# Changes to a minibinder against a bacterial putative pre-16S rRNA nuclease

Target, a putative pre-16S rRNA nuclease: MRILGIDHGDKRVGLALSDPLGITAQPLATISAVEAMAKIKDVIIQYPEIALIVVGLPKNLRGEIGPQGEKVQQFMAELKTITDLKIISWDERFSTKAMERELIEAGLSREKRKSVIDKLAAAAILQNYLDSQRHAPKN

Starting binder: MSKEEFKKILKEILEENKEDWKEILKDFDPDDEEEAEKIFKTYFKLTFRNLMKDYGVDEKDIKKELKKFLKEILSD

Predicted structure:
């Protein structure tokens, strides 16, 4: 089975897909937010082995859901109208901050770090989820 | 899963992802191979570091494979 990871943004939506064994996440696509539901339906049809959707949920430093998290919750509600697959949210703060730290250490400028994060964030979120399931609760 | 089985699966995953990685890297400066290498190594660290630790695979065990893969995705 496979798991679909989603990083929702105002303008762009990042997609990631797990390998068939559910061990690693890979980036799949970065699509426009306007076309997101149609493209996600296409992905679900193309990969019928997808059994779960994991959506990144932004939270503030105190772990609270702010305006961006509310937009993600609205996105998830819309997503439930187009598929019967189980949809869960996953805290993206840990994976996103870890990625930014690695990119800073690699010496990338702020603009380049943002570009990389936009393309890889869904994969990082999904990978963090996969890692947590492999060794829960110890991870 | 054994260490050897994990290494075989890792090689298969990298090969399946090769064309996707070429596409991802096209959005970055193709003349800046150092930047592309940093992007891929960042992805690899975030994706595989914990998995390798869990299955007892050292980075040195796969270093040649990663270097070969990186060379392939940077060549058009």
């Amino acid at each position: 089975m496979r798991i679909l990871g989603i990083d929702h943004g105002d303008k762009r939506v990042g997609l990631a897909l797990s390998d068939p064994l559910g061990i690693t996440a890979q980036p799949l696509a970065t699509i426009s937010a306007v076309e997101a539901m149609a493209k996600i339906k296409d992905v679900i049809i193309q990969y019928p082995e997808i059994a779960l959707i994991v959506v990144g949920l932004p939270k503030n430093l105190r772990g609270e859901i702010g305006p961006q998290g509310e937009k993600v919750q609205q996105f998830m509600a819309e997503l439930k109208t187009i598929t019967d697959l189980k949809i869960i949210s996953w805290d993206e703060r840990f994976s996103t901050k870890a990625m930014e730290r690695e990119l800073i250490e690699a010496g990338l400028s702020r603009e380049k770090r943002k570009s990389v994060i936009d393309k890889l964030a869904a994969a990082a979120i999904l990978q963090n989820y996969l890692d947590s399931q492999r060794h829960a609760p110890k991870n | 899963m054994s260490k050897e089985e994990f290494k075989k699966i890792l090689k298969e995953i990298l090969e399946e992802n090769k064309e996707d990685w070429k596409e991802i890297l096209k959005d970055f400066d193709p003349d800046d191979e150092e930047e592309a290498e940093k992007i891929f190594k960042t992805y690899f660290k975030l994706t595989f570091r914990n998995l390798m630790k869990d299955y007892g695979v050292d980075e040195k065990d796969i270093k040649k494979e990663l270097k070969k893969f990186l060379k392939e995705i940077l060549s058009d």

All structures and binding effects here are model predictions, and experiments might show otherwise.

## Round 1: D to R at position 27

D27, in the binder's first helix, lies against target K119 and forms a salt bridge with it. With R in its place, computed binding goes down. The complex cannot be modelled reliably, but the likely cause is that two positive side chains now face each other.

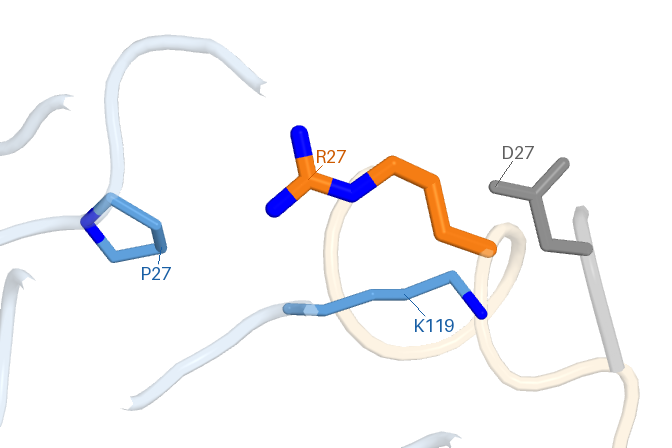
D to R at position 27 near target P27 and K119, with the old side chain gray, the new one orange and target residues blue. Dashes in these pictures mark polar contacts in a single prediction; the text goes by what most predictions agree on, which may be fewer bonds.

## Round 2: E to W at position 35

In the binder's second helix, E35 makes a salt bridge with target K112. Changing it to W sends computed binding down and leaves the binder's placement uncertain. A bulky, neutral ring probably cannot make up for the lost charge pair.

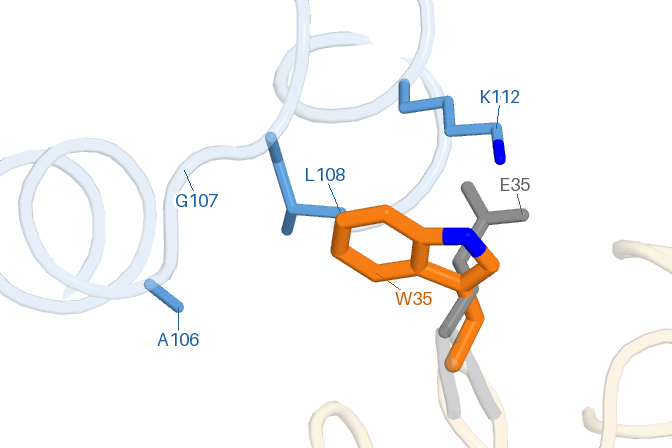
E to W at position 35, with target A106, L108 and K112.

## Round 3: I to N at position 13, N to Q at 50 and L to H at 51

Binder I13 rests on target T24, N50 grazes D131 and R134, and L51 lies against I23 and R134. With all three changed, computed binding goes down. No dependable structure emerges. Making two hydrophobic contact residues polar may be costly, but the effects cannot be separated.

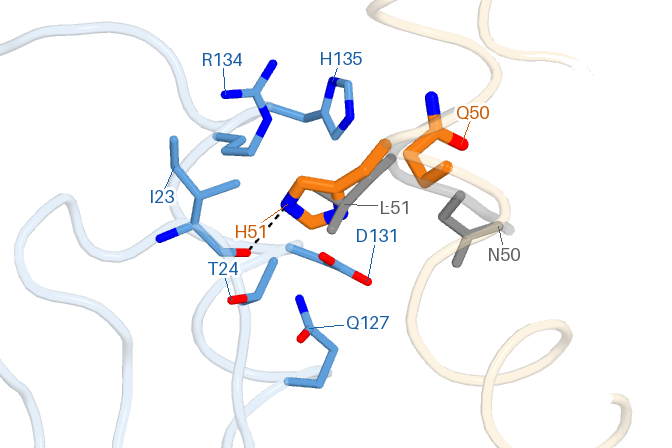
N to Q at position 50 and L to H at 51, with target I23, D131 and R134.

## Round 4: Y to Q at position 43

Y43, in the second helix, hydrogen-bonds to the backbone of target A25 and sits against P27. Computed binding goes down when it becomes Q. The model cannot settle on an arrangement, though a flexible amide plausibly fits this target strand less well than a rigid ring.

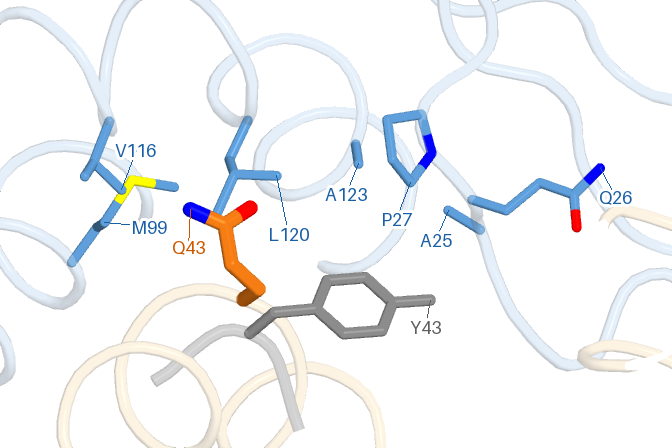
Y to Q at position 43, overlaid on the earlier design's pose, with target A25, Q26 and P27.

## Round 5: I to V at position 9

I9, in the first helix, only brushes the target loop at L21 and I23. With V there, computed binding stays about level, and the starting design remains the running best. V9 makes no lasting contact, which suggests that I9 has little to lose by being shortened.

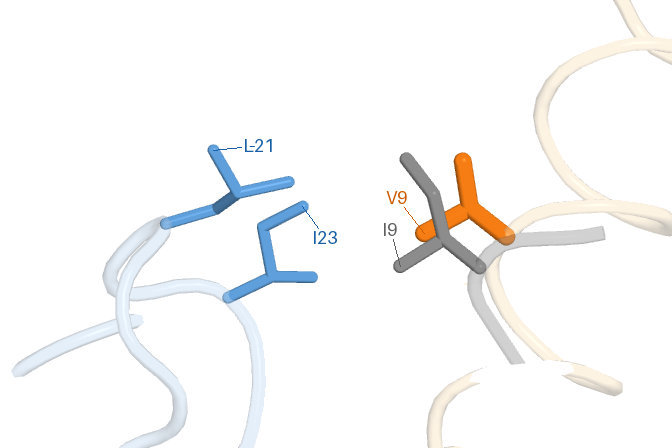
I to V at position 9, with target L21 and I23.

## Round 6: E to I at position 35

Binder E35, the salt-bridge partner of target K112, now becomes I. Computed binding goes down, and the docking is again uncertain. Since hydrophobic residues of quite different sizes both lose here, the negative charge is probably what matters.

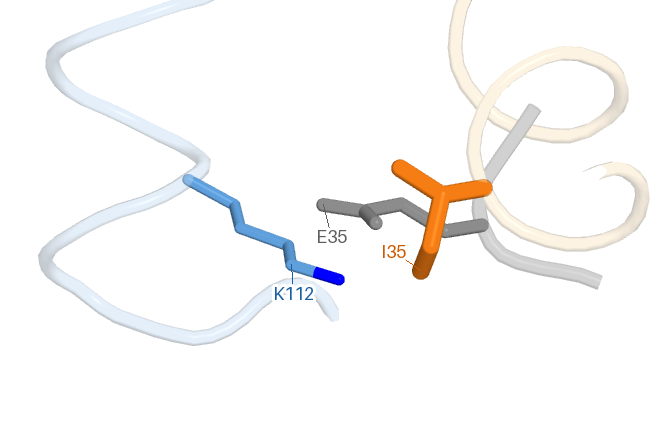
E to I at position 35, with target K112.

## Round 7: I to Y at position 9

Binder I9, at the fringe of target L21 and I23, is replaced by Y. Computed binding goes up sharply, and this design becomes the running best.

Y9 lies against target D19, L21, I23 and T24 and hydrogen-bonds to D19 and T24. Binder W21 and Y43 gain hydrogen bonds to target Q26, while binder I13 leaves T24. Tyrosine seems suited to this mixed loop: it spans a gap that I and V leave open, offering a ring to the hydrophobic residues and a hydroxyl to the polar ones.

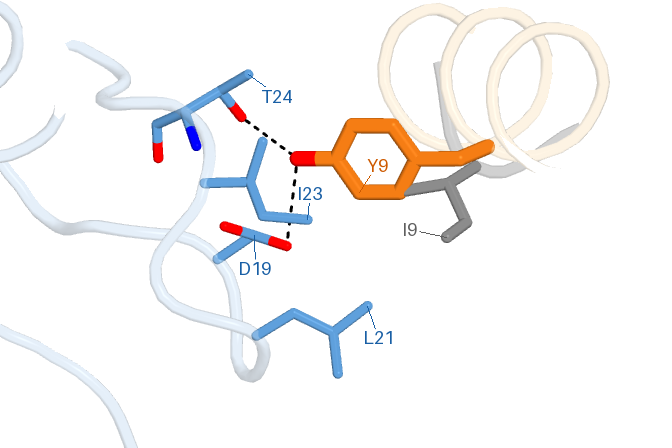
I to Y at position 9, with target D19, L21, I23 and T24.

## Round 8: Y to E at position 9, W to I at 21 and T to L at 47

Binder Y9 covers the target's D19 loop, W21 hydrogen-bonds to Q26 and touches P27 and L120, and T47 meets T24 and Q127. Together, the changes bring computed binding far down. No trustworthy complex is obtained. Losing two aromatic rings and placing a negative charge near target D19 could both contribute, but no single change can be blamed.

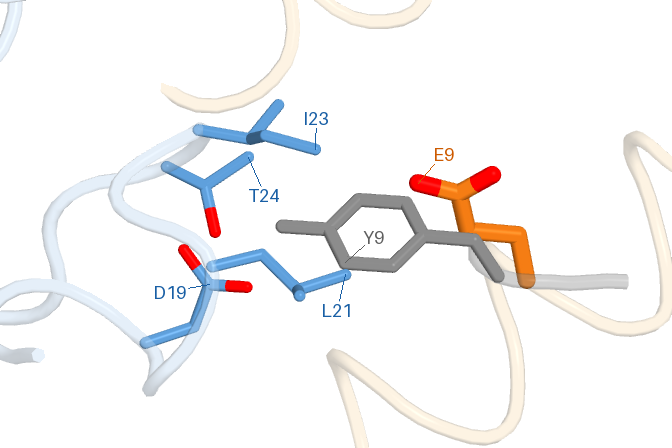
Y to E at position 9, overlaid on the earlier design's pose, with target D19, L21, I23 and T24.

## Round 9: Y to V at position 43

In the running best, Y43 hydrogen-bonds to target Q26 and the A25 backbone while resting on P27. With V, computed binding goes down steeply. The binder's position is unresolved, but a short side chain with no polar group presumably can neither reach the strand nor bond to it.

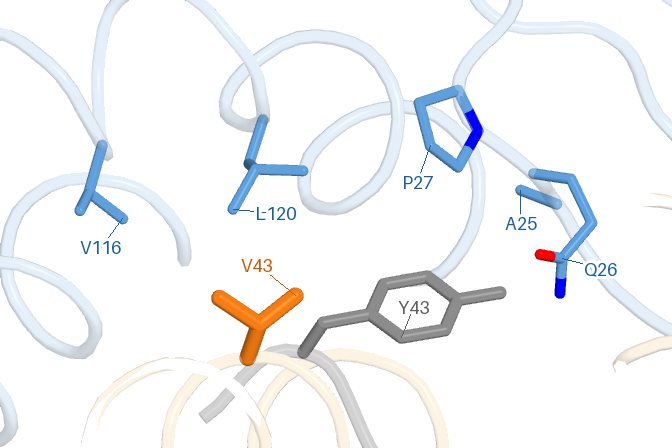
Y to V at position 43, with target A25, Q26 and P27.

## Round 10: Y to Q at position 43

Y43, with its contacts to target A25, Q26 and P27, is again changed to Q, this time with Y9 present. Computed binding goes down by a wide margin. Q43 touches target L120 and makes neither hydrogen bond to the strand. Binder I24 also meets L120, and Y9 loses target L21. Hydrogen-bonding capacity alone appears insufficient, perhaps because a ring is needed to hold the polar group in place.

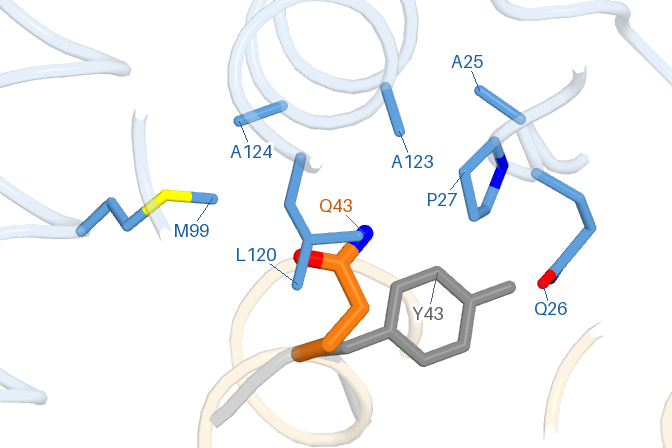
Y to Q at position 43, with target A25, Q26, P27 and L120.

## Round 11: Y to N at position 9

Binder Y9, hydrogen-bonded to target D19 and T24 and lying on L21 and I23, becomes N. The change drives computed binding far down. N9 just skims L21, and binder I13 returns to target T24. Asparagine is polar but probably too short to bridge to the loop, and it has no ring to cover it.

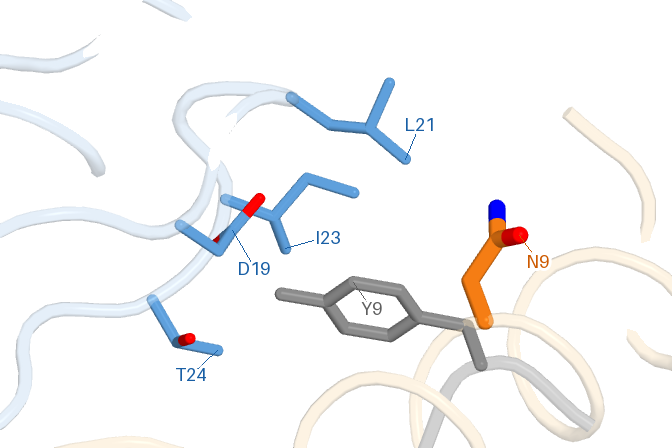
Y to N at position 9, with target D19, L21, I23 and T24.

## Round 12: F to S at position 48

F48, in the second helix, rests against target T24. When it becomes S, computed binding goes down. S48 has no consistent target contact, binder Y9 loses T24, and binder N17 loses its hydrogen bond to target Q26. Binder I13, T42 and Y43 gain contacts with target Q26, E102 and L120, respectively, without making up the loss. The large ring likely supports its neighbours as well as covering T24.

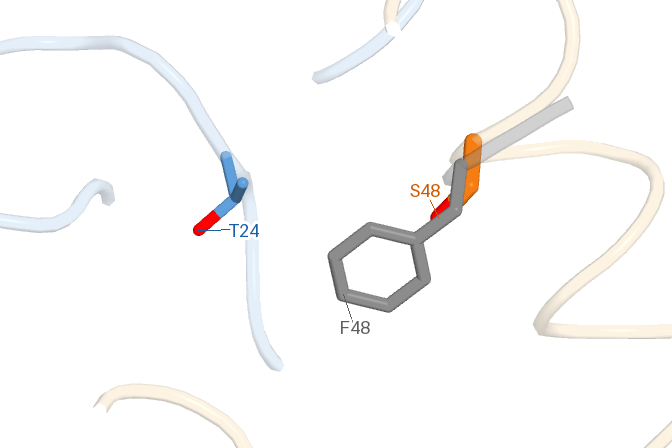
F to S at position 48, with target T24.

## Round 13: T to N at position 42

Binder T42 sits against L103 in a target helix. With N there, computed binding goes down heavily, and the modelled complex is unreliable. Threonine offers a methyl group to the leucine, whereas an amide is likely a poor partner for it.

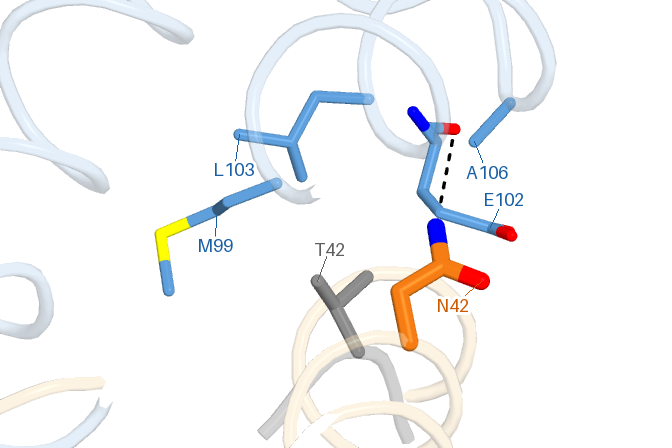
T to N at position 42, with target M99, E102, L103 and A106.

## Round 14: M to F at position 1, T to M at 42 and L to Q at 46

Binder M1 is in marginal contact with target I23, T42 meets L103, and L46 lies on A98 and M99. Computed binding goes far down for the combination.

F1 reaches target L21 and I23, and M42 spreads across M99, E102 and L103, but Q46 keeps only M99. Binder N17 loses its hydrogen bond to target Q26, K38 leaves L108, and K45 loses its salt bridge with E102. Crowding at 42 or polarity at 46 could be responsible, although neither is isolated.

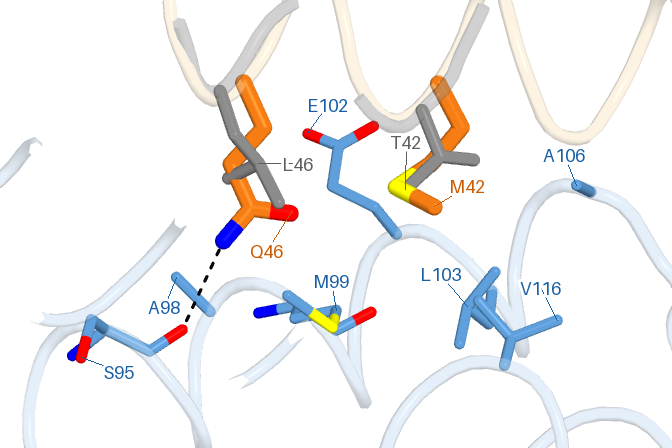
T to M at position 42 and L to Q at 46, with target A98, M99, E102 and L103.

## Round 15: L to V at position 51

Binder L51 lies against target I23 and R134. Shortening it to V makes computed binding go up, and the change joins Y9 in the running best.

V51 keeps the same partners. Backbone hydrogen bonds appear between binder D29 and target K112 and between binder T47 and target Q127. Binder Y43 settles against target Q26, while D27 draws back from K119. The local contacts do not explain the gain, though a smaller hydrophobic residue may let the helix seat better.

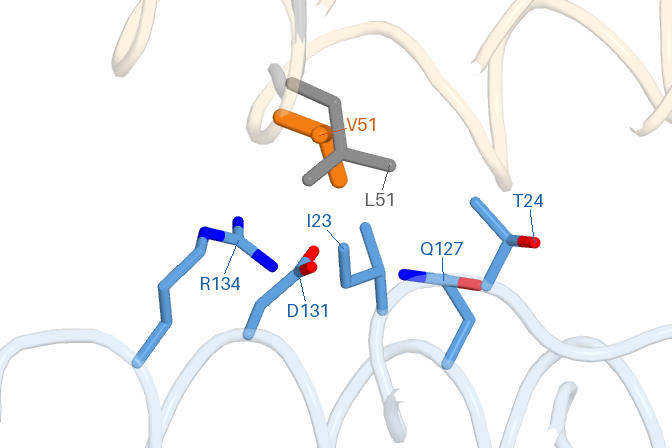
L to V at position 51, with target I23, Q127 and R134.

## Round 16: T to I at position 42

Binder T42, still against target L103, is changed to I. Computed binding goes down. I42 touches both L103 and E102, and binder K45 also rests on E102, but binder K38 loses target L108 and Y43 loses its close contact with Q26. Since polar N and hydrophobic I both lose, the site probably favors threonine's compact shape.

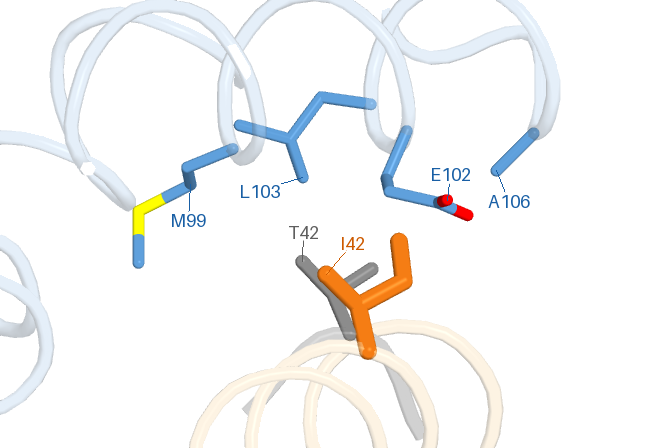
T to I at position 42, with target M99, E102, L103 and A106.

## Round 17: T to S at position 47

Binder T47 touches target T24 and Q127 and shares a backbone hydrogen bond with Q127. Removing its methyl group to give S takes computed binding down.

S47 keeps Q127 but loses T24, as does binder Y9, and the bond between binder D29 and target K112 disappears. Binder D27 and T42 gain contacts with target K119 and E102, respectively. The methyl likely helps fill the space beside T24.

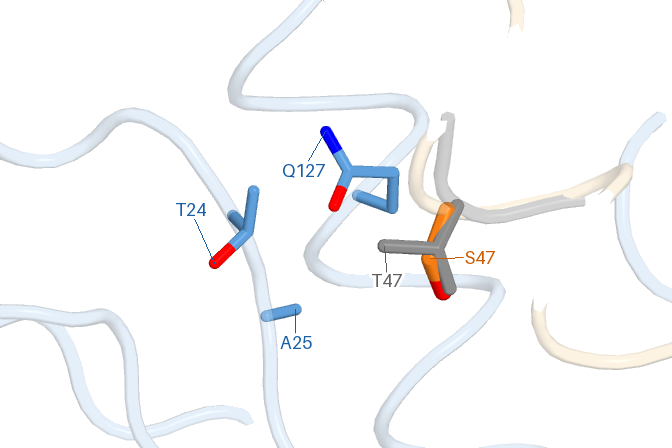
T to S at position 47, with target T24, A25 and Q127.

## Round 18: Y to Q at position 9, N to S at 50 and D to E at 54

Binder Y9 covers the target's D19 loop, N50 now hydrogen-bonds to D131, and D54 pairs with R134. After these changes, computed binding goes down a long way.

E54 preserves the salt bridge, but Q9 only grazes target L21, and S50 makes faint contact with D131, R134 and H135. Binder D29 and T47 lose target K112 and T24, respectively. Round 11 makes the loss of Y9 a likely cause, though the other changes may contribute.

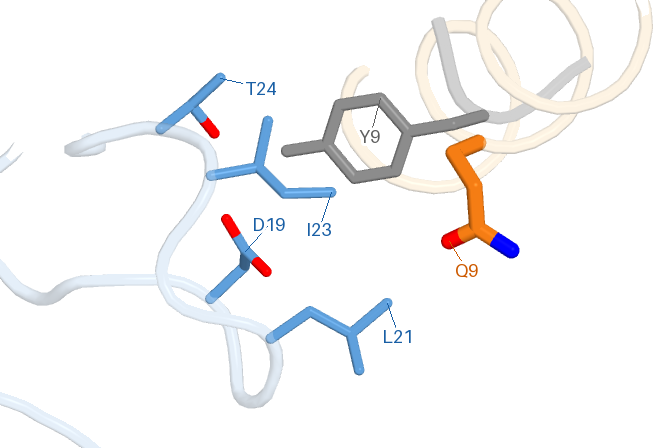
Y to Q at position 9, with target D19, L21, I23 and T24.

## Round 19: D to N at position 20, Y to H at 43 and N to P at 50

Binder D20 hydrogen-bonds to target Q26, Y43 bonds to the A25 backbone and lies on Q26 and P27, and N50 bonds to D131. With all three changed, computed binding goes up, making this the running best.

H43 rests on target Q26 and hydrogen-bonds to it. N20 only brushes target P27 and L28, as P50 does D131 and R134. Binder E16 gains a salt bridge with target R2, and I13 meets Q26. Y9 gives up target T24 but bonds to the L21 backbone, while binder D29 loses K112. Unlike Q or V, histidine retains a polar aromatic ring, which may explain why it is tolerated. The gain cannot be assigned to any one change.

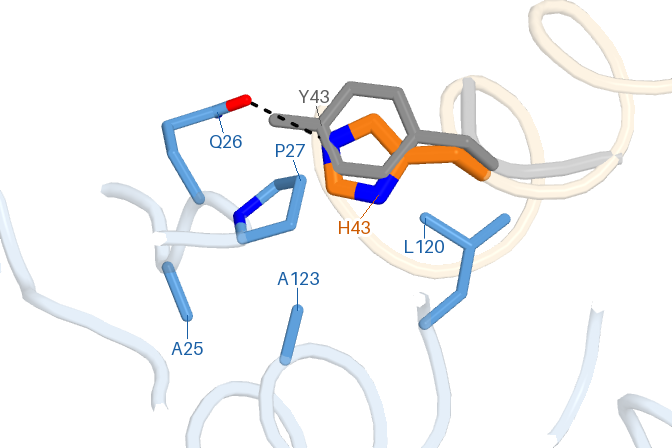
Y to H at position 43, with target A25, Q26 and P27.

## The resulting design

The best design overall comes from round 19 and carries Y9, N20, H43, P50 and V51. Its computed binding is far above that of the start, and its interface is predicted with confidence.

Final binder: MSKEEFKKYLKEILEENKENWKEILKDFDPDDEEEAEKIFKTHFKLTFRPVMKDYGVDEKDIKKELKKFLKEILSD

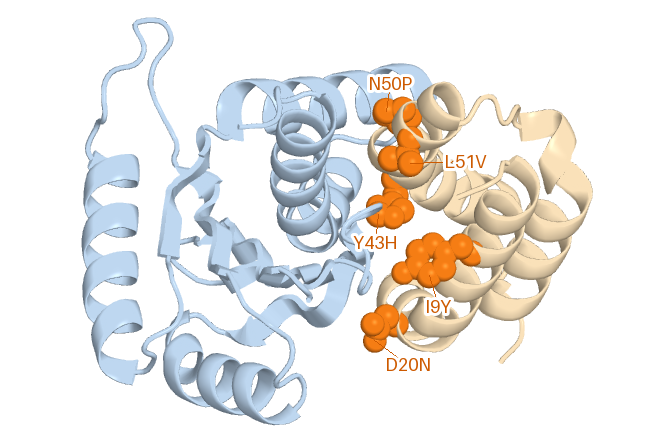
The whole final complex, with the target pale blue, the binder pale orange and side chains that differ from the start as orange spheres.

## What the target wants from a binder

The predictions favor aromatic residues along the target segment from D19 to P27. The clearest preference is tyrosine at binder position 9, covering L21 and I23 while hydrogen-bonding to D19. Position 43 suits a ring that can hydrogen-bond to the strand, either Y or, alongside N20 and P50, H. Position 48 prefers F to S against target T24. Binder W21, on target P27 and L120, and L46, on A98 and M99, add hydrophobic contact, although neither is tested alone.

Along the second helix, the predictions favor compact, branched side chains: T42 against target L103, T47 beside Q127, and V51 against I23 and R134. They also favor acidic residues at binder positions 27 and 35, facing target K119 and K112. Further salt bridges join binder E16, K45 and D54 to target R2, E102 and R134, respectively, but their separate value is unknown.

The changes to avoid, on these predictions, are reversing or removing the charges at 27 and 35, replacing the rings at 9, 43 and 48 with smaller non-aromatic residues, enlarging T42, and trimming T47.